Nanobody changes against a Penicillium carrier domain

A phenylalanine on a surface helix marks the binding site on this target, the carrier domain of N-(5-amino-5-carboxypentanoyl)-L-cysteinyl-D-valine synthase from Penicillium chrysogenum. The structures are computed rather than measured, so every effect on binding is a prediction.

Target sequence: PPRSEIERSLCDIWAELLEMHPEEIGIYSDFFSLGGDSLKSTKLSFMIHESFNRAVSVSALFCHRTVEAQTHLILNDA

Starting nanobody (VHH): QVQLVESGGGLVQAGGSLRLSCAASGSISRIWLIGWYRQAPGKQRELVAAILLGDHLLYGDFVKGRFTISRGNAKNTVYLQMNSLSVEDTAVYYCAVATLTEDGEFTDYWGQGTQVTVSS

Here is the predicted structure of the unmutated complex.
Amino acid sequence: PPRSEIERSLCDIWAELLEMHPEEIGIYSDFFSLGGDSLKSTKLSFMIHESFNRAVSVSALFCHRTVEAQTHLILNDA
Amino acid sequence: QVQLVESGGGLVQAGGSLRLSCAASGSISRIWLIGWYRQAPGKQRELVAAILLGDHLLYGDFVKGRFTISRGNAKNTVYLQMNSLSVEDTAVYYCAVATLTEDGEFTDYWGQGTQVTVSS
Repeated sequence: PPRSEIERSLCDIWAELLEMHPEEIGIYSDFFSLGGDSLKSTKLSFMIHESFNRAVSVSALFCHRTVEAQTHLILNDA
Repeated sequence: QVQLVESGGGLVQAGGSLRLSCAASGSISRIWLIGWYRQAPGKQRELVAAILLGDHLLYGDFVKGRFTISRGNAKNTVYLQMNSLSVEDTAVYYCAVATLTEDGEFTDYWGQGTQVTVSS
């Protein structure tokens, strides 16, 4: 389960993109194992930008595949 | 309900240029994303360039300023200008469209793909 507002918001975003209930998404779930692909990653990158005002590249999402990892990207300026 | 037609692929020498085009037709009421993806054999499909809602542009990191996505005079046509091509750019290039309903549901469409081959 999410431990912060950012983790909660990411679970909600993932749920919309993957057509899942947010409660089905754990913070260590793999976006691509749950049905993510390159198109959904593009959407995710944009939705992160809109929700958190952070520029996270699509390639970064491919390397950081969990809610937990992406939360660290959002909190870290890199 | 949305038809995507790509063109412009082919064989080009390293350092050369190609221009890809994609025409979208059918029941196109709210395009949220339109753009280009590519897939080389044995690799995953990856973003090349996309135009998103509000004319927000995204490029794959590998593009490094070499490619430019643009809209055509027809509202549902996009182009990908590819300059300074190298052998690593060899792939099938796909046009993609995502539409979004008012209920927040995406519907994704893919073209058939056009081969781009860069020879050294």

Numbering runs sequentially along each chain, without an antibody scheme. Each step changes the nanobody, starting from and comparing with the best design so far.

1. Nanobody Ala98, in CDR3, only grazes target Lys43. If we change alanine 98 to valine, do we lose affinity? Yes, predicted affinity falls, and alanine stays. The variant has no reliable placement on the target, so contacts cannot explain the loss.

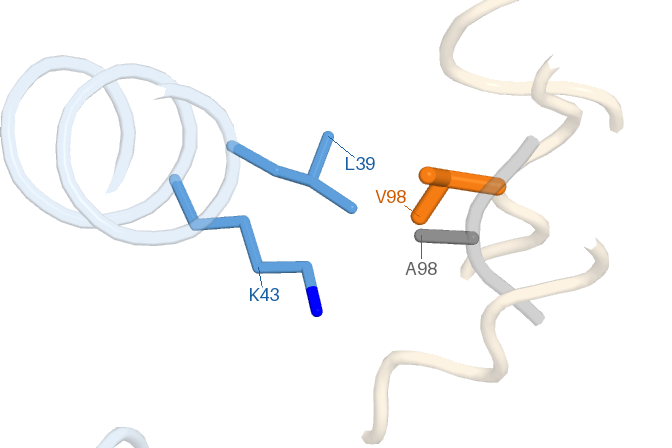
Alanine 98 (gray) to valine (orange), with target Leu39 and Lys43 in blue. Dashes in these pictures mark polar contacts in a single prediction; only those that persist from model to model count as bonds in the text.

2. Nanobody Leu52, in CDR2, rests against target Phe46. What does leucine 52 to isoleucine do to the interaction? It tightens the modelled interaction and is carried forward. Ile52 still meets Phe46, while nanobody Trp32 loses target Met47. The contacts do not explain the gain, though isoleucine's shape may suit the ring better.

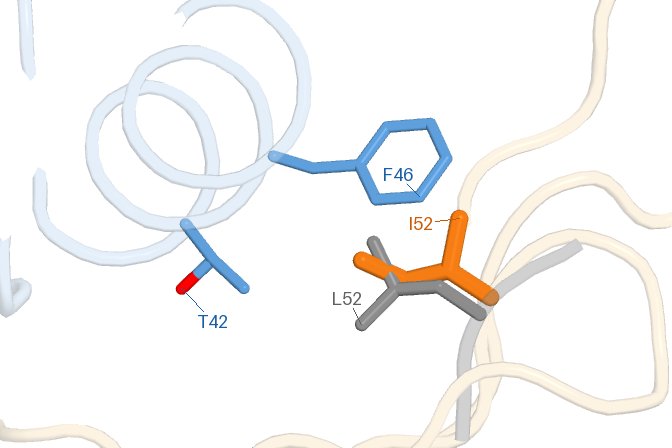
Leucine 52 to isoleucine, beside target Thr42 and Phe46.

3. Would isoleucine 52 to glutamine, at that contact with target Phe46, disrupt binding? Yes, predicted binding is badly disrupted, and isoleucine stays. No dependable bound structure emerges; a polar amide is probably a poor partner for the hydrophobic ring.

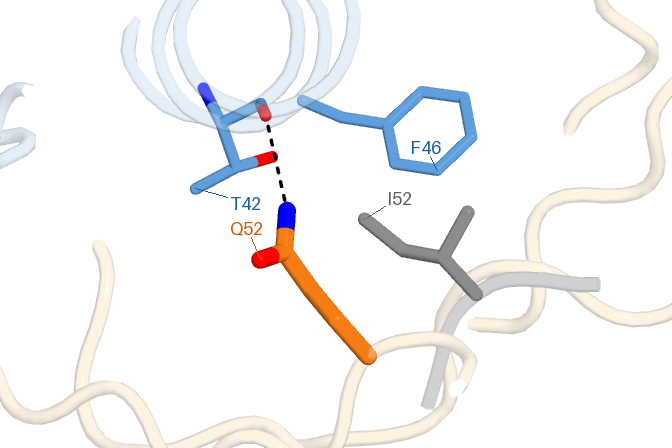
Isoleucine 52 to glutamine, with target Thr42 and Phe46.

4. Nanobody Phe106, in CDR3, lies against target Leu17 and Lys43. Does phenylalanine 106 to histidine raise binding? It does in the prediction, and histidine is kept. His106 hydrogen-bonds to target Glu16 and Lys43 and leans on Glu16, while nanobody Gln44 gains contact with target Phe62. A ring that can donate and accept hydrogen bonds likely suits this charged patch.

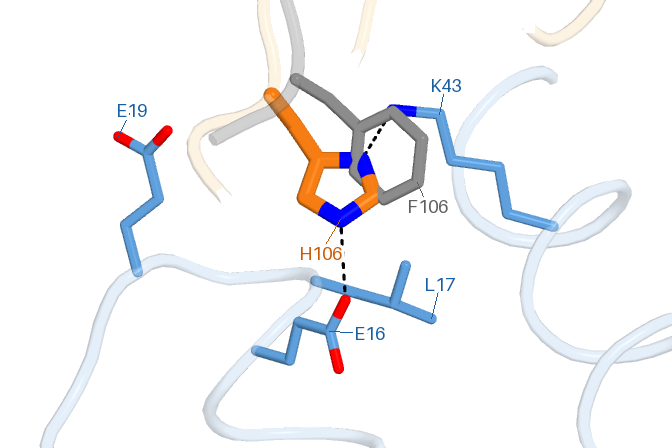
Phenylalanine 106 to histidine, among target Glu16, Leu17, Glu19 and Lys43.

5. Nanobody Ala96, in CDR3, just brushes target Leu39. If we change alanine 96 to leucine, do we lose affinity? Yes, predicted affinity falls sharply, so alanine remains. The variant's placement is uncertain, but leucine may be too bulky here.

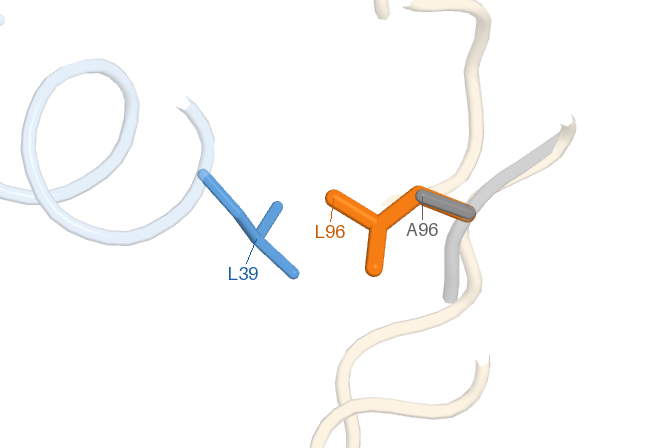
Alanine 96 to leucine near target Leu39, with the variant laid onto the earlier design's pose.

6. Nanobody Leu53, in CDR2, sits against target Phe46. What does leucine 53 to glycine do to the interaction? It tightens the computed interaction, and glycine joins the best design so far. Gly53 hardly reaches Phe46, and nanobody Leu33 loses target Leu39, but nanobody Trp32, Ile52 and His56 gain target Met47, Lys43 and His49, respectively. Removing the side chain may let its neighbours settle closer.

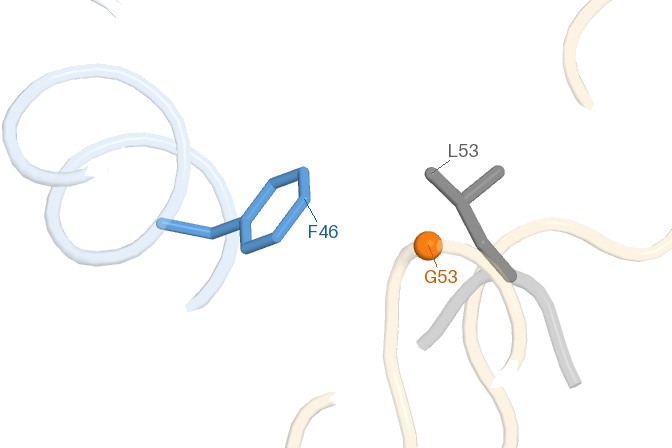
Leucine 53 to glycine, beside target Phe46.

7. Nanobody Ile52 now touches target Lys43 and Phe46. Would isoleucine 52 to alanine disrupt binding? Yes, predicted binding weakens, and the change is dropped. Ala52 keeps only Phe46, and losses elsewhere include the salt bridge from nanobody Asp108 to target Lys40. A methyl group seems too small to fill the space.

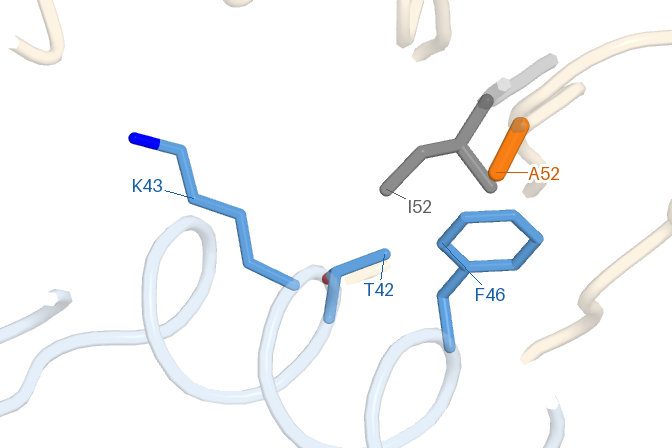
Isoleucine 52 to alanine, with target Thr42, Lys43 and Phe46.

8. Nanobody Ala96 still only brushes target Leu39. With Gly53 in the nanobody, does alanine 96 to leucine raise binding? It doesn't; it greatly lowers predicted binding, and alanine stays. Leu96 presses on Leu39, but nanobody Ile52 and His106 lose packing against target Lys43 and Glu16, respectively, and the salt bridge to target Lys40 breaks. The added bulk probably shifts the interface.

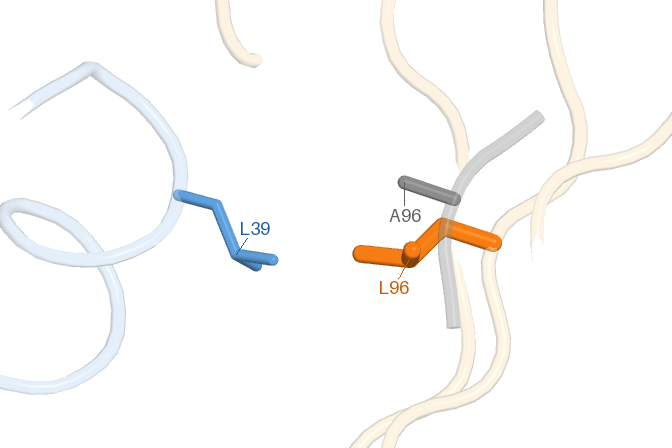
Alanine 96 to leucine, next to target Leu39.

9. Nanobody Leu100, in CDR3, scarcely meets target Glu16. If we change leucine 100 to asparagine, do we lose affinity? Yes, computed affinity falls steeply, and leucine is retained. Asn100 makes no lasting target contact, and nanobody His106 loses its hold on target Lys43. A hydrophobic residue here may support the loop that positions the histidine.

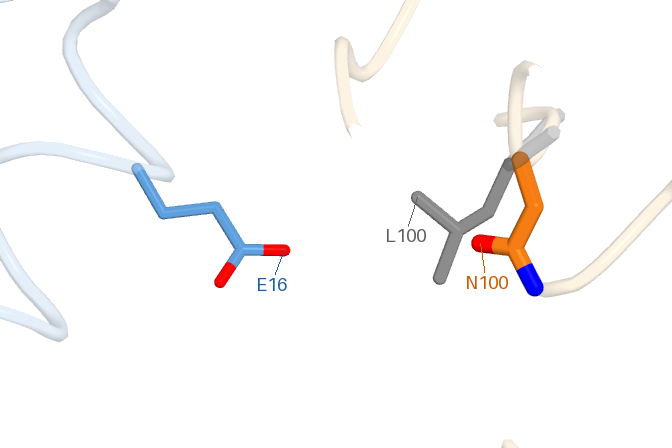
Leucine 100 to asparagine, near target Glu16.

10. Nanobody His106 nestles against target Glu16 and Lys43 and hydrogen-bonds to them. What does histidine 106 to lysine do to the interaction? It greatly loosens the modelled interaction, so histidine stays. Lys106 finds no stable partner, and nanobody Asp108 loses its salt bridge to target Lys40. Repulsion from target Lys43 is a plausible cause.

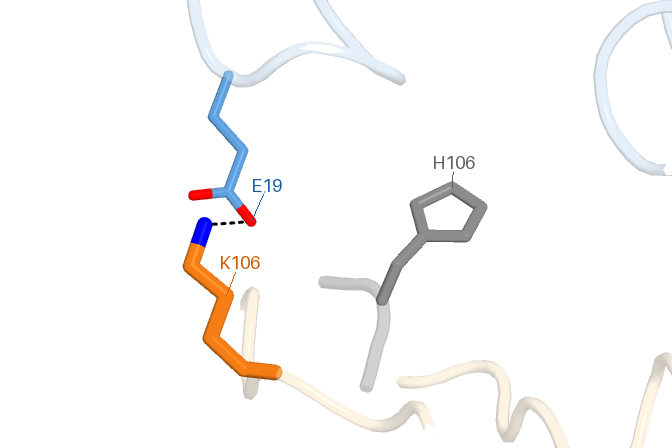
Histidine 106 to lysine near target Glu19, with the old binder laid onto the new pose.

11. Nanobody Asp108, in CDR3, touches target Leu39 and forms salt bridges with Lys40 and Lys43. Would aspartate 108 to glycine disrupt binding? Yes, predicted binding is severely disrupted, and aspartate remains. Gly108 merely grazes Leu39. New contacts, such as nanobody Asp61 with target Ser57, apparently cannot replace the lost charge pairing.

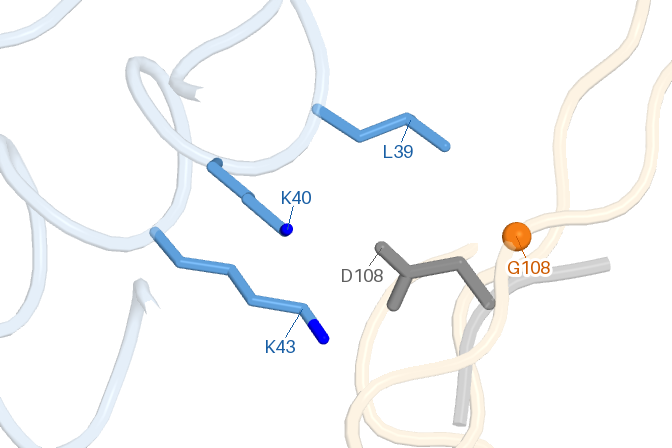
Aspartate 108 to glycine, with target Leu39, Lys40 and Lys43.

12. Does aspartate 108 to tryptophan, beside the same target leucine and lysines, raise binding? It doesn't; computed binding is far lower, and the change is discarded. No trustworthy complex results. The large neutral ring cannot form salt bridges and may also crowd the site.

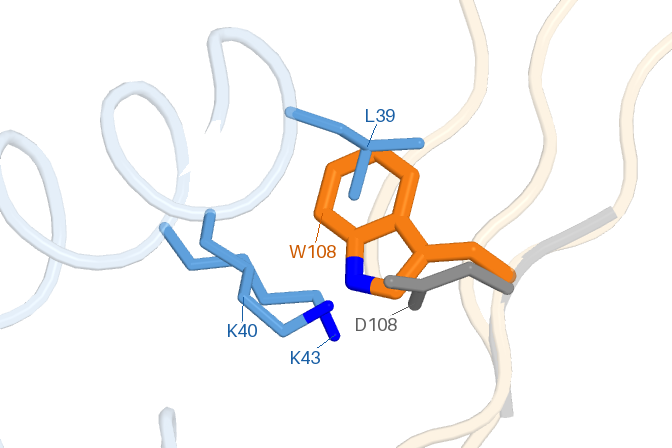
Aspartate 108 to tryptophan, laid onto the earlier design's pose, with target Leu39, Lys40 and Lys43.

13. Nanobody Ile52 lies against target Lys43 and Phe46. If we change isoleucine 52 to aspartate, do we lose affinity? Yes, predicted affinity plunges, and isoleucine stays. The bound arrangement is uncertain, but burying a charge against Phe46 probably costs more than the nearby lysine repays.

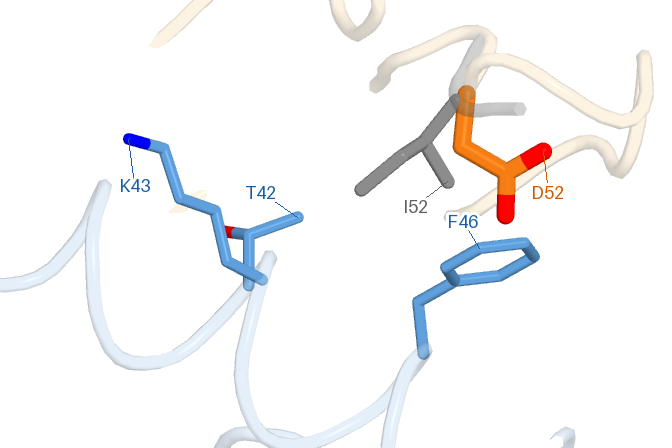
Isoleucine 52 to aspartate, laid onto the earlier design's pose, with target Thr42, Lys43 and Phe46.

14. Nanobody Leu100 has only a glancing contact with target Glu16. What does leucine 100 to valine do to the interaction? Nothing notable; the modelled interaction holds, and leucine stays. Like asparagine, valine has no persistent target contact, which suggests that hydrophobic character within the nanobody is what matters here.

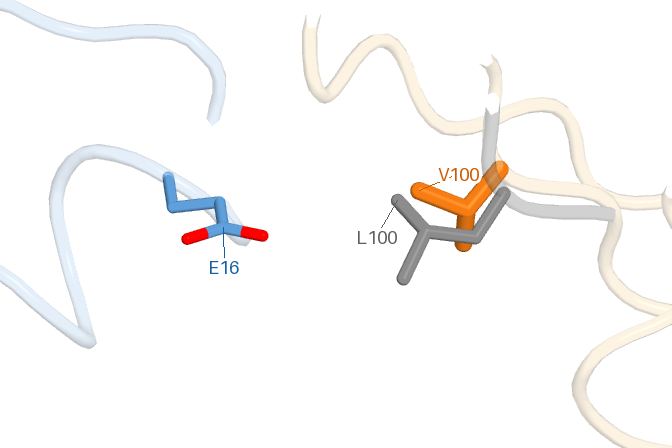
Leucine 100 to valine, near target Glu16.

15. Nanobody Ala98 now lightly touches target Leu39 and Lys43. Would alanine 98 to valine disrupt binding in this setting? Yes, predicted binding weakens, and alanine is kept. Val98 meets those residues more fully, but nanobody His106 loses its hydrogen bond to target Glu16, and nanobody Trp32 and Ile52 lose some packing. The larger side chain may act as a wedge.

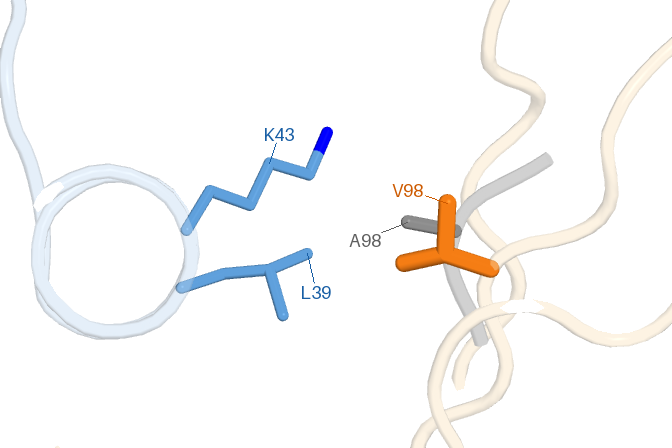
Alanine 98 to valine, beside target Leu39 and Lys43.

16. Nanobody His56, in CDR2, rests on target Phe46 and His49. Does histidine 56 to tyrosine raise binding? It doesn't; predicted binding is about flat, and histidine remains. Tyr56 touches the same residues, so either ring seems to serve.

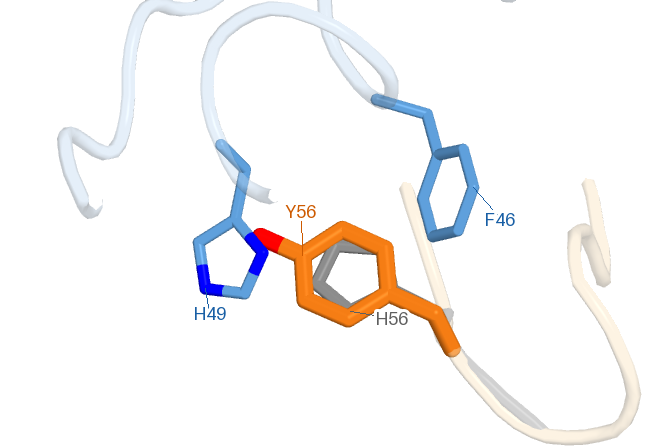
Histidine 56 to tyrosine, with target Phe46 and His49.

17. Nanobody Ala50, in CDR2, skims target Thr42. If we change alanine 50 to valine, do we lose affinity? No, computed affinity is roughly kept, though without a gain alanine stays. Val50 also only skims Thr42, suggesting there is a little spare room.

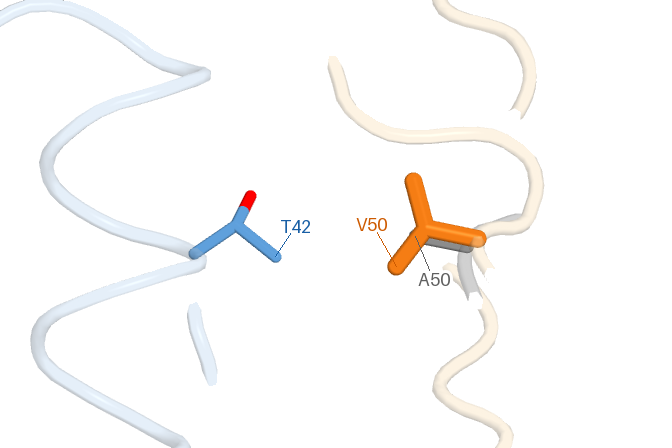
Alanine 50 to valine, next to target Thr42.

18. Nanobody His106 engages target Glu16 and Lys43 through packing and hydrogen bonds. What does histidine 106 to asparagine do to the interaction? It loosens the predicted interaction and is not kept. Asn106 retains only the hydrogen bond to Lys43, and nanobody Trp32 loses target Met47. The smaller amide seems unable to span the patch.

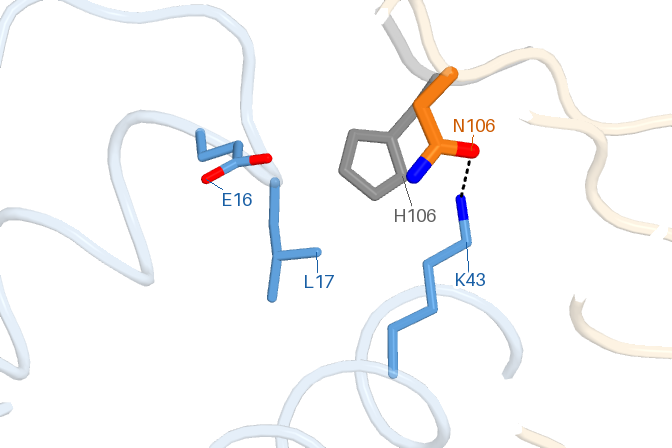
Histidine 106 to asparagine, with target Glu16, Leu17 and Lys43.

19. Would histidine 106 to leucine, at those same contacts with target Glu16 and Lys43, disrupt binding? Yes, modelled binding is heavily disrupted, and histidine stays. Leu106 lies against Lys43, but its side chain cannot hydrogen-bond, which likely accounts for the loss.

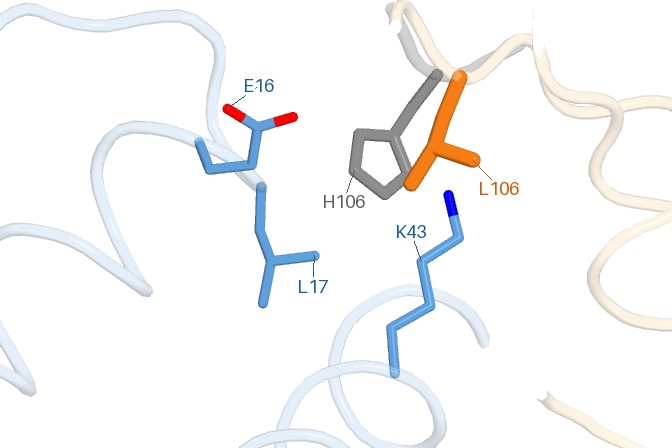
Histidine 106 to leucine, with target Glu16, Leu17 and Lys43.

The best design overall comes from step 6 and combines leucine 52 to isoleucine, phenylalanine 106 to histidine and leucine 53 to glycine. It is predicted to bind far better than the start, with a confidently modelled interface.

Final nanobody: QVQLVESGGGLVQAGGSLRLSCAASGSISRIWLIGWYRQAPGKQRELVAAIIGGDHLLYGDFVKGRFTISRGNAKNTVYLQMNSLSVEDTAVYYCAVATLTEDGEHTDYWGQGTQVTVSS

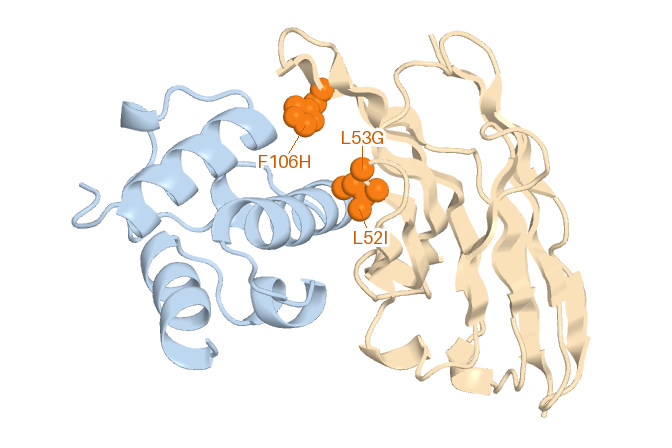
The final complex, with the target pale blue, the nanobody pale orange and the side chains that differ from the start as orange spheres.

What does this target want from a binder? Around target Phe46, the predictions favor hydrophobic or aromatic cover from the nanobody: Trp32, isoleucine at 52 and histidine or tyrosine at 56, with glycine preferred to leucine at 53. At the charged patch they favor nanobody His106, hydrogen-bonding to target Glu16 and Lys43, and nanobody Asp108, pairing with target Lys40 and Lys43. Nanobody Leu33, Tyr37, Leu47 and Trp110 cover the area around target Leu39 and Thr42, and nanobody Asp61 hydrogen-bonds to target Ser59, though no step tests these positions.

The predictions also favor alanine at nanobody positions 96 and 98 and a hydrophobic residue at 100. They count against a tiny, polar or charged residue at 52, losing the acid at 108, and a nonpolar side chain, lysine or asparagine at 106. Extra packing at one position is no predicted gain when it costs the hydrogen bonds or salt bridges nearby.